# Fitting a helical minibinder to a sigma factor

A surface that mixes exposed hydrophobic side chains with charged ones poses a double problem: a binder has to cover the oily patches while leaving the neighboring charges with water or a suitable partner. The site here was such a surface, on an RNA polymerase sigma factor from the Sinorhizobium/Ensifer group.

Target sequence: MPAIGGHASRQSPLLEEQVVDLIPALRAFARTFTSASFEADDLVQETLLRALRSIEQFEPGTSLKSWLFTIMRNAFRTQYKIRTRESPGSTNCAELPIPTAPSQEWSVLNGELRSALGALSPEHREVLVLVAGFGMSYKEAADICDCAIGTIKSRLSRARDELTAQMHGNPLN

The starting design was a 67-residue minibinder with two helices joined by a loop.

Starting sequence: MSELLEQMFIQIMAMIDIIEEMIEESGDPDSEEIKELIRKLEKLIKLFLELAIENIKEIEEEDEEEE

None of these binders was made or assayed, so every structure and binding effect is a prediction. Each step mutated the parent, meaning the best design up to that point.

## Step 1: N55Y

Asn55, on the binder's second helix, only grazed the target's Val131 and Ala132. With N55Y, predicted affinity went up, and the variant became the parent.

Tyr55 packed against both residues, probably because its ring could cover a nonpolar patch that a short, polar amide hardly reached. Nearby, binder Phe9 gained contact with target Gly133, while binder Glu6 lost its backbone hydrogen bond to that glycine.

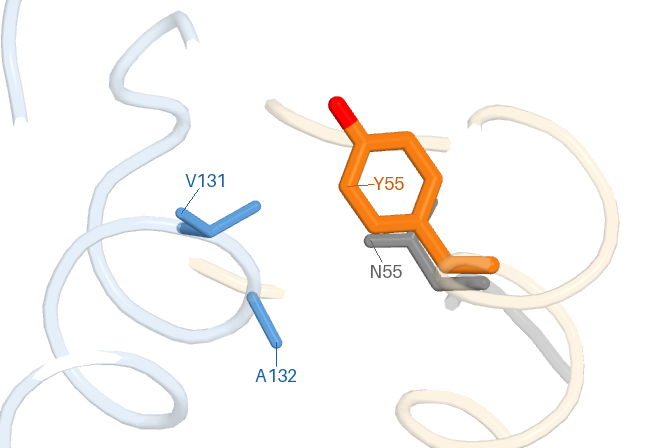
N55Y beside Val131 and Ala132, with the old side chain gray, the new one orange and target residues blue. Here and below, any dashes link polar atoms that lie close in one sampled model; only those that persist from model to model count as bonds in the text.

## Step 2: F48W

Binder Phe48, in the second helix, rested on target Gly133. The F48W variant was predicted to perform on par with the parent and was not kept.

Trp48 lay against target Ala132 instead. The larger ring seemed merely to exchange one small contact for another.

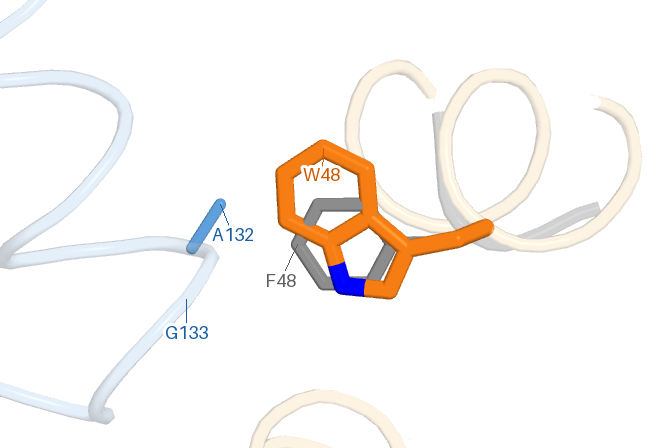
F48W with target Ala132 and Gly133.

## Step 3: E6A, I10V and I53E

On the first helix, binder Glu6 formed a salt bridge with target Lys65 and touched Phe134, while binder Ile10 met target Pro24 and Ala25. On the second, Ile53 lay against target Arg160 and Leu163. When E6A, I10V and I53E were introduced, predicted binding declined sharply, and the parent stayed.

Ala6 lost the salt bridge, and Val10 traded target Ala25 for Ala28. Glu53 paired with target Arg160 and hydrogen-bonded to Thr164, but both it and binder Leu49 lost target Leu163. The new polar contacts may not have repaid these losses, though no single mutation could be blamed.

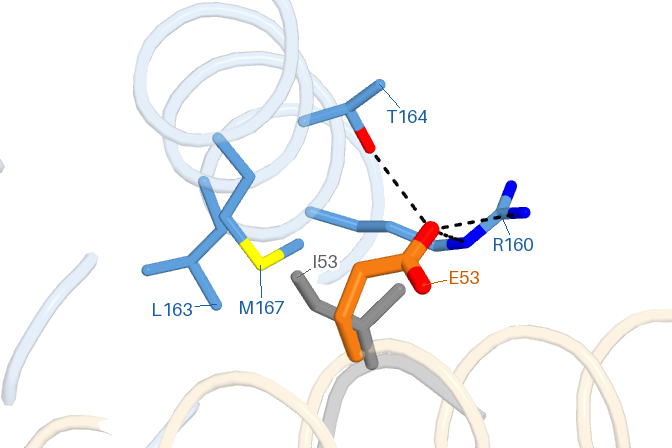
I53E with target Arg160, Leu163, Thr164 and Met167.

## Step 4: I16T, R39F and L49A

Binder Ile16, in the first helix, touched target Trp106. In the second, Arg39 brushed target Glu105, and Leu49 met target Leu163 and Met167. The predicted effect of I16T, R39F and L49A was neutral, so none was retained.

Thr16 moved to target Glu105, Phe39 found no lasting partner, and Ala49 kept both of leucine's. Binder Met13 picked up target Trp106, so repacking may have offset the smaller side chains.

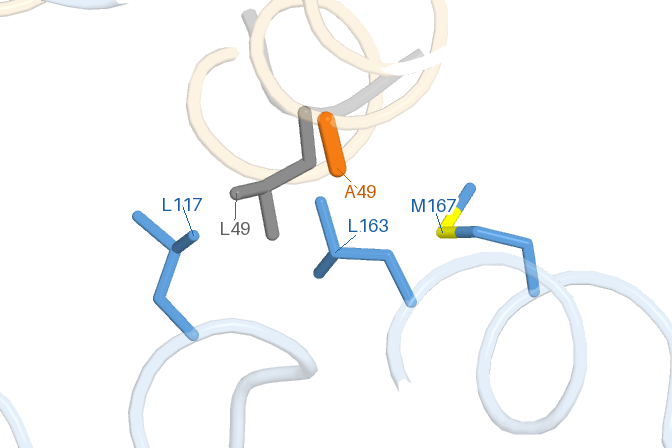
L49A with target Leu117, Leu163 and Met167.

## Step 5: I10W, D30H and D63M

Binder Ile10 sat on target Pro24 and Ala25, and loop residue Asp30 skimmed target Ser103 and Gln104. Late in the second helix, Asp63 touched target Tyr138 and formed a salt bridge with Lys153. With I10W, D30H and D63M, the modelled association was weaker than the parent's, and the set was dropped.

Trp10 met target Pro24 and Ala28, while His30 stayed marginal. Met63 packed among target Tyr138, Ile149 and Lys153 but could not pair with the lysine's charge. That loss or the bulk at position 10 could have been responsible.

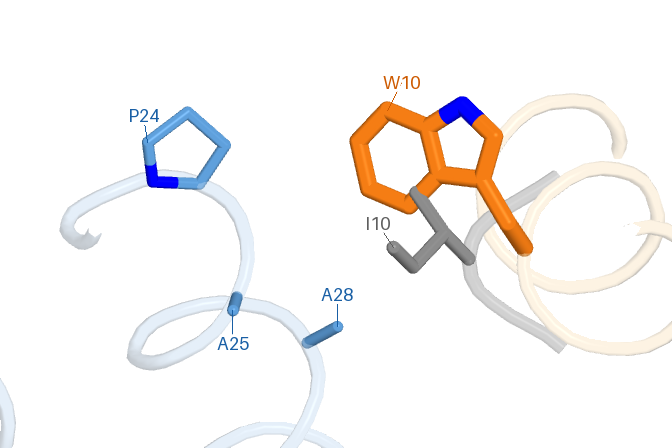
I10W with target Pro24, Ala25 and Ala28.

## Step 6: I16V

Binder Ile16 leaned on target Trp106. Predicted affinity was flat with I16V, leaving the parent unchanged.

Val16, one carbon smaller, lost that packing and only grazed target Arg31 and Leu113. Several other binder residues surrounded the tryptophan, which probably made this contact dispensable.

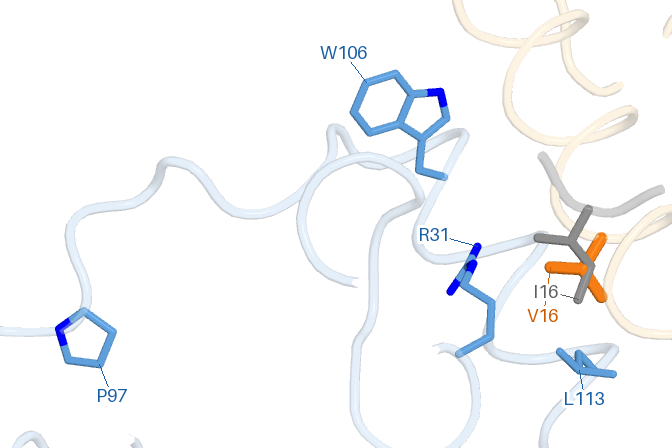
I16V with target Arg31, Trp106 and Leu113.

## Step 7: I16W, D17N and I53E

Binder Ile16 touched target Trp106, its neighbor Asp17 formed a salt bridge with target Arg31, and binder Ile53 met target Arg160 and Leu163. The variant carrying I16W, D17N and I53E was predicted to perform worse than the parent and was discarded.

Trp16 additionally reached target Asn110 and Arg114, and Asn17 hydrogen-bonded to target Arg31. Glu53 again paired with target Arg160, this time keeping Leu163. The added contacts did not explain the decline. Possible costs were a carboxylate in nonpolar surroundings and the approach of binder Lys57 to the like-charged target Arg160.

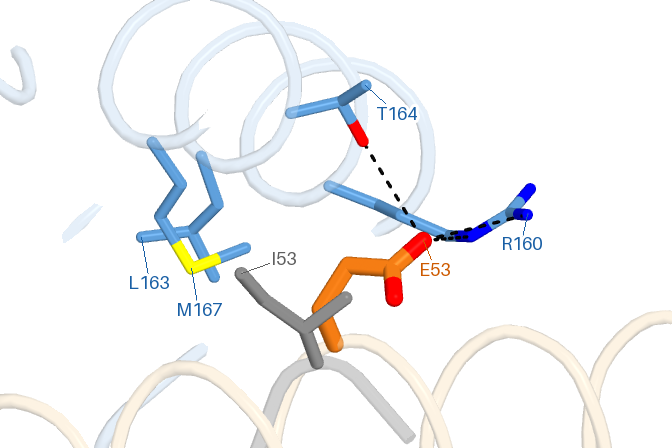
I53E among target Arg160, Leu163, Thr164 and Met167.

## Step 8: I38V, Y55H and E60Y

Along the binder's second helix, Ile38 contacted target Glu105, Trp106 and Leu109; Tyr55 covered target Val131 and Ala132; and Glu60 paired with target Arg160. When I38V, Y55H and E60Y were introduced, predicted binding fell steeply, and the parent was kept.

Val38 lost target Glu105, His55 scarcely reached target Val131, and Tyr60 gave up the salt bridge for glancing contacts. Losing ring packing and a charge pair together was a plausible cause, although their shares could not be separated.

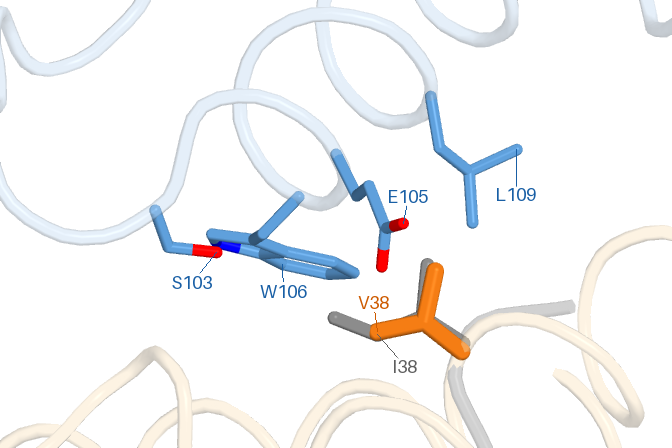
I38V with target Glu105, Trp106 and Leu109.

## Step 9: P29N, D30P and L49M

The binder's loop residues Pro29 and Asp30 lightly touched the target around Ser103, while binder Leu49 lay on target Leu163 and Met167. The computed effect of P29N, D30P and L49M on binding was neutral, and they were not adopted.

Asn29 had no stable contact, Pro30 met target Trp106, and Met49 added target Gln166. Binder Ile16 and Ile19 both left the tryptophan, suggesting that packing had been redistributed without net gain.

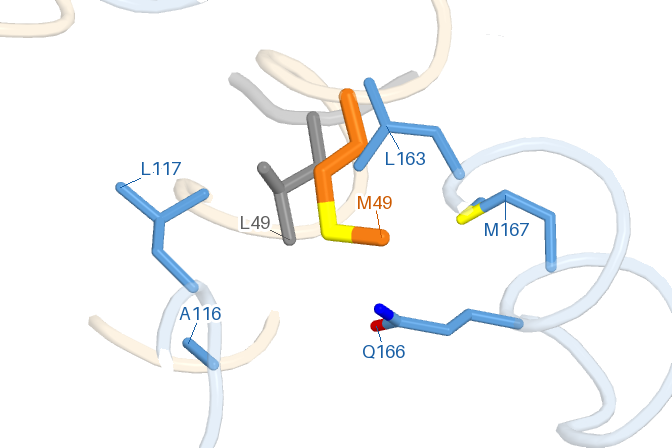
L49M with target Leu163, Gln166 and Met167.

## Step 10: E24D

Glu24, late in the binder's first helix, had no persistent contact with the target. The E24D variant was predicted to bind as strongly as the parent, which stayed in place.

Asp24 found no partner either. Keeping the same charge outside the interface presumably changed little.

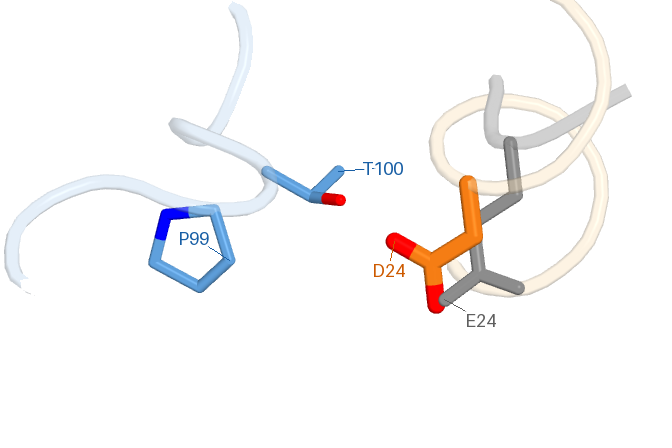
E24D with target Pro99 and Thr100.

## Step 11: I59L

Binder Ile59, in the second helix, packed against target Tyr138. Predicted affinity stayed level with I59L, and it was not carried forward.

Leu59 met the same ring, which apparently accepted either branching pattern in a hydrophobic side chain of this size.

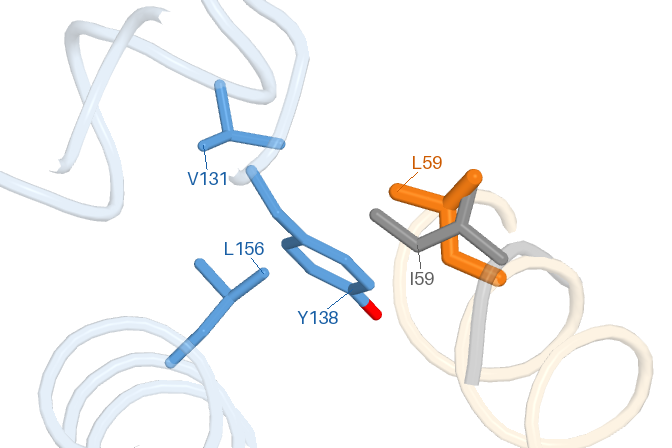
I59L with target Val131, Tyr138 and Leu156.

## Step 12: I38A

Binder Ile38 touched target Glu105, Trp106 and Leu109. The I38A variant was predicted to perform about as well as the parent and did not replace it.

Ala38 retained only target Leu109, so the other contacts seemed to contribute little. This also suggested that the decline in step 8 owed more to Y55H or E60Y than to I38V.

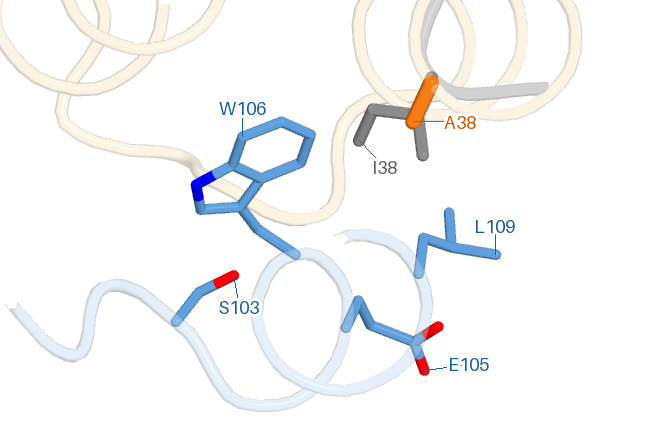
I38A with target Glu105, Trp106 and Leu109.

## Step 13: I53W

Binder Ile53 lay against target Arg160 and Leu163. When I53W alone was introduced, predicted binding declined, and isoleucine stayed.

Trp53 kept both partners and added target Leu128. However, binder Leu49 lost target Leu163, and binder Tyr55 lost target Ala132. Despite new hydrogen bonds elsewhere, the bulky ring probably shifted the helix away from its better fit.

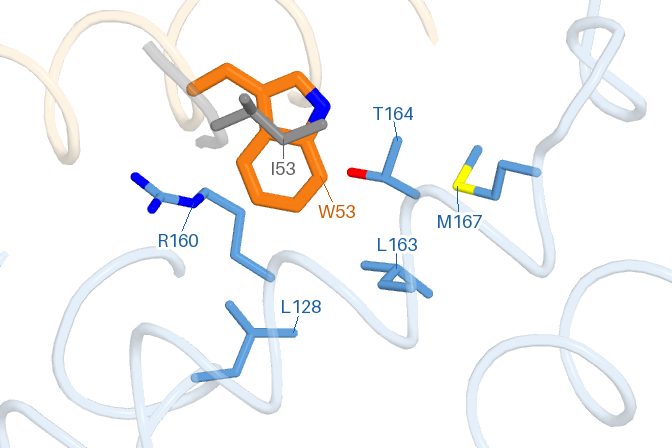
I53W with target Leu128, Arg160 and Leu163.

## Step 14: I23L

Binder Ile23, in the first helix, contacted target Trp106. The predicted effect of I23L was neutral, and the parent remained.

Leu23 held the tryptophan and also reached target Pro99. The swap appeared to preserve the existing packing, with the extra contact adding little.

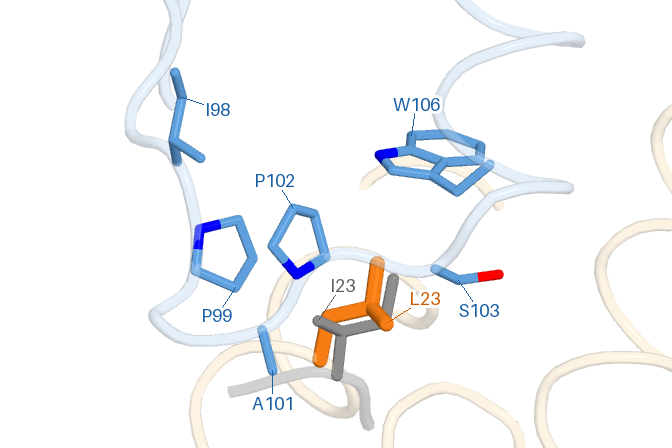
I23L with target Pro99 and Trp106.

## Step 15: P29T, I53Y and I56Y

Binder Pro29 brushed target Ser103. Binder Ile53 and Ile56, a helical turn apart, shared target Arg160 and touched target Leu163 and Leu156, respectively. With P29T, I53Y and I56Y, predicted binding was far weaker than the parent's, and the set was rejected.

The binder could not be placed reliably, so no new contacts could be read. Two aromatic rings may have overcrowded this face of the helix, although a contribution from the loop could not be excluded.

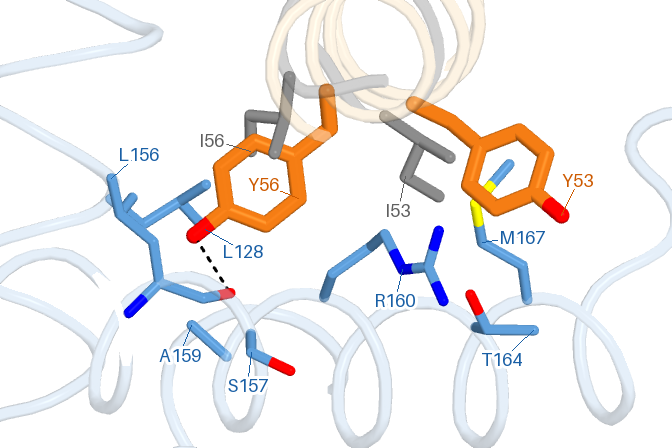
I56Y and I53Y with target Leu128, Leu156, Arg160 and Thr164.

## Step 16: L5F, E6R and I23M

In the binder's first helix, Leu5 grazed target Ala132 and Gly133, Glu6 paired with target Lys65, and Ile23 met target Trp106. Predicted affinity went far down with L5F, E6R and I23M, and none was kept.

No trustworthy bound arrangement emerged. Replacing an acid with arginine beside a lysine could have turned attraction into repulsion, but that mutation was not isolated.

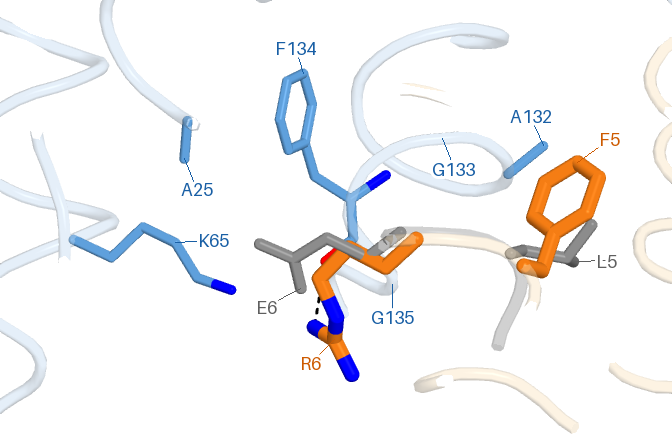
E6R and L5F with target Lys65, Ala132, Gly133 and Phe134.

## Step 17: I56W

Binder Ile56 nestled against target Leu156 and Arg160. The I56W variant was predicted to perform far worse than the parent and was set aside.

Its position on the target was too uncertain to interpret. Because one mutation sufficed, the likely explanation was a space too tight for a large ring, consistent with step 15.

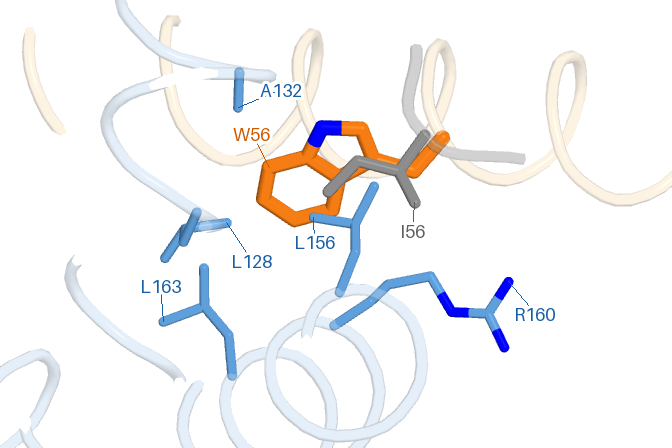
I56W with target Leu128, Ala132, Leu156 and Arg160.

## Step 18: D17A, E42K and E64G

Binder Asp17 formed a salt bridge with target Arg31. In the second helix, Glu42 lay on target Leu109, near the like-charged target Glu112, while Glu64 had no regular partner. When D17A, E42K and E64G were introduced, predicted binding improved, and this variant became the parent.

Lys42 kept target Leu109, added Leu172 and formed a salt bridge with Glu112. Ala17 still packed against target Arg31, and Gly64 stayed clear of the target. Turning repulsion into attraction was a plausible reason for the gain, but the credit belonged to the three mutations together.

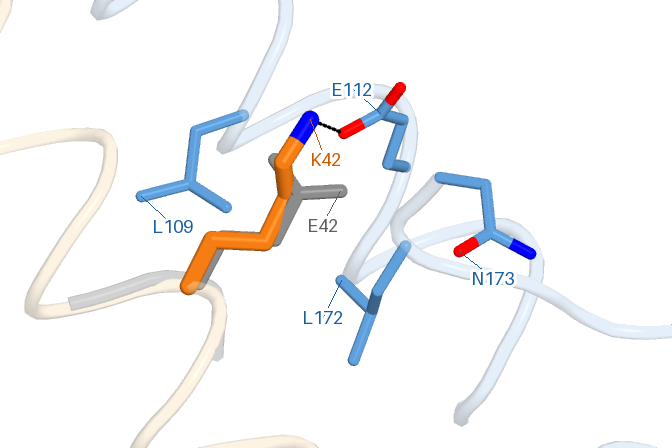
E42K with target Leu109, Glu112, Leu172 and Asn173.

## Step 19: M13F

Binder Met13, in the first helix, touched target Ala28 and Arg31. In the M13F variant, modelled binding was about as strong as in the new parent, so methionine stayed.

Phe13 added target Thr32, while binder Ala17 lost target Arg31. The gain and loss may have cancelled.

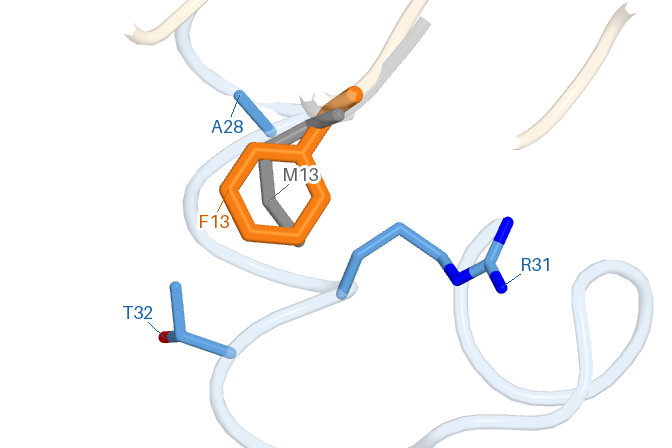
M13F with target Ala28, Arg31 and Thr32.

## The resulting design

The best design came from step 18 and carried D17A, E42K, N55Y and E64G. It was predicted to bind far better than the starting design, with a confidently modelled interface.

Final sequence: MSELLEQMFIQIMAMIAIIEEMIEESGDPDSEEIKELIRKLKKLIKLFLELAIEYIKEIEEEDGEEE

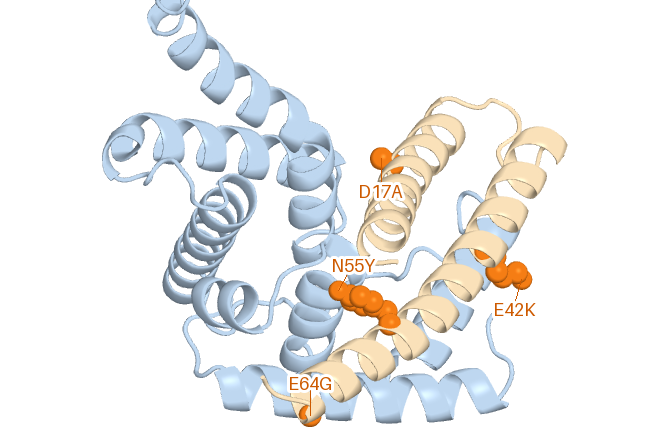
The final complex, with the target pale blue, the binder pale orange and side chains that differ from the start as orange spheres.

## What this target wants from a binder

On the binder's second helix, the predictions favored compact hydrophobic side chains at Ile53 and Ile56, facing target Leu163, Leu156 and Arg160, and a tyrosine at position 55 over target Val131 and Ala132. On the first helix, Phe9 and Ile10 supplied further packing, and a cluster of binder side chains surrounded target Trp106, although Phe9 was never varied.

The favored design also matched charges, pairing binder Lys42 with target Glu112, and binder Glu6, Glu60 and Asp63 with target Lys65, Arg160 and Lys153, respectively. Support for these pairs came only from combined mutations, and the salt bridge from binder Asp17 was expendable in that design. Binder positions 13, 16, 23, 24, 38, 48 and 59 each tolerated a single substitution without predicted benefit.

The predictions argued most directly against large aromatic rings at binder positions 53 and especially 56. More tentatively, they disfavored glutamate at 53, an acid facing target Glu112, and removal of the binder's acids at 6, 60 and 63.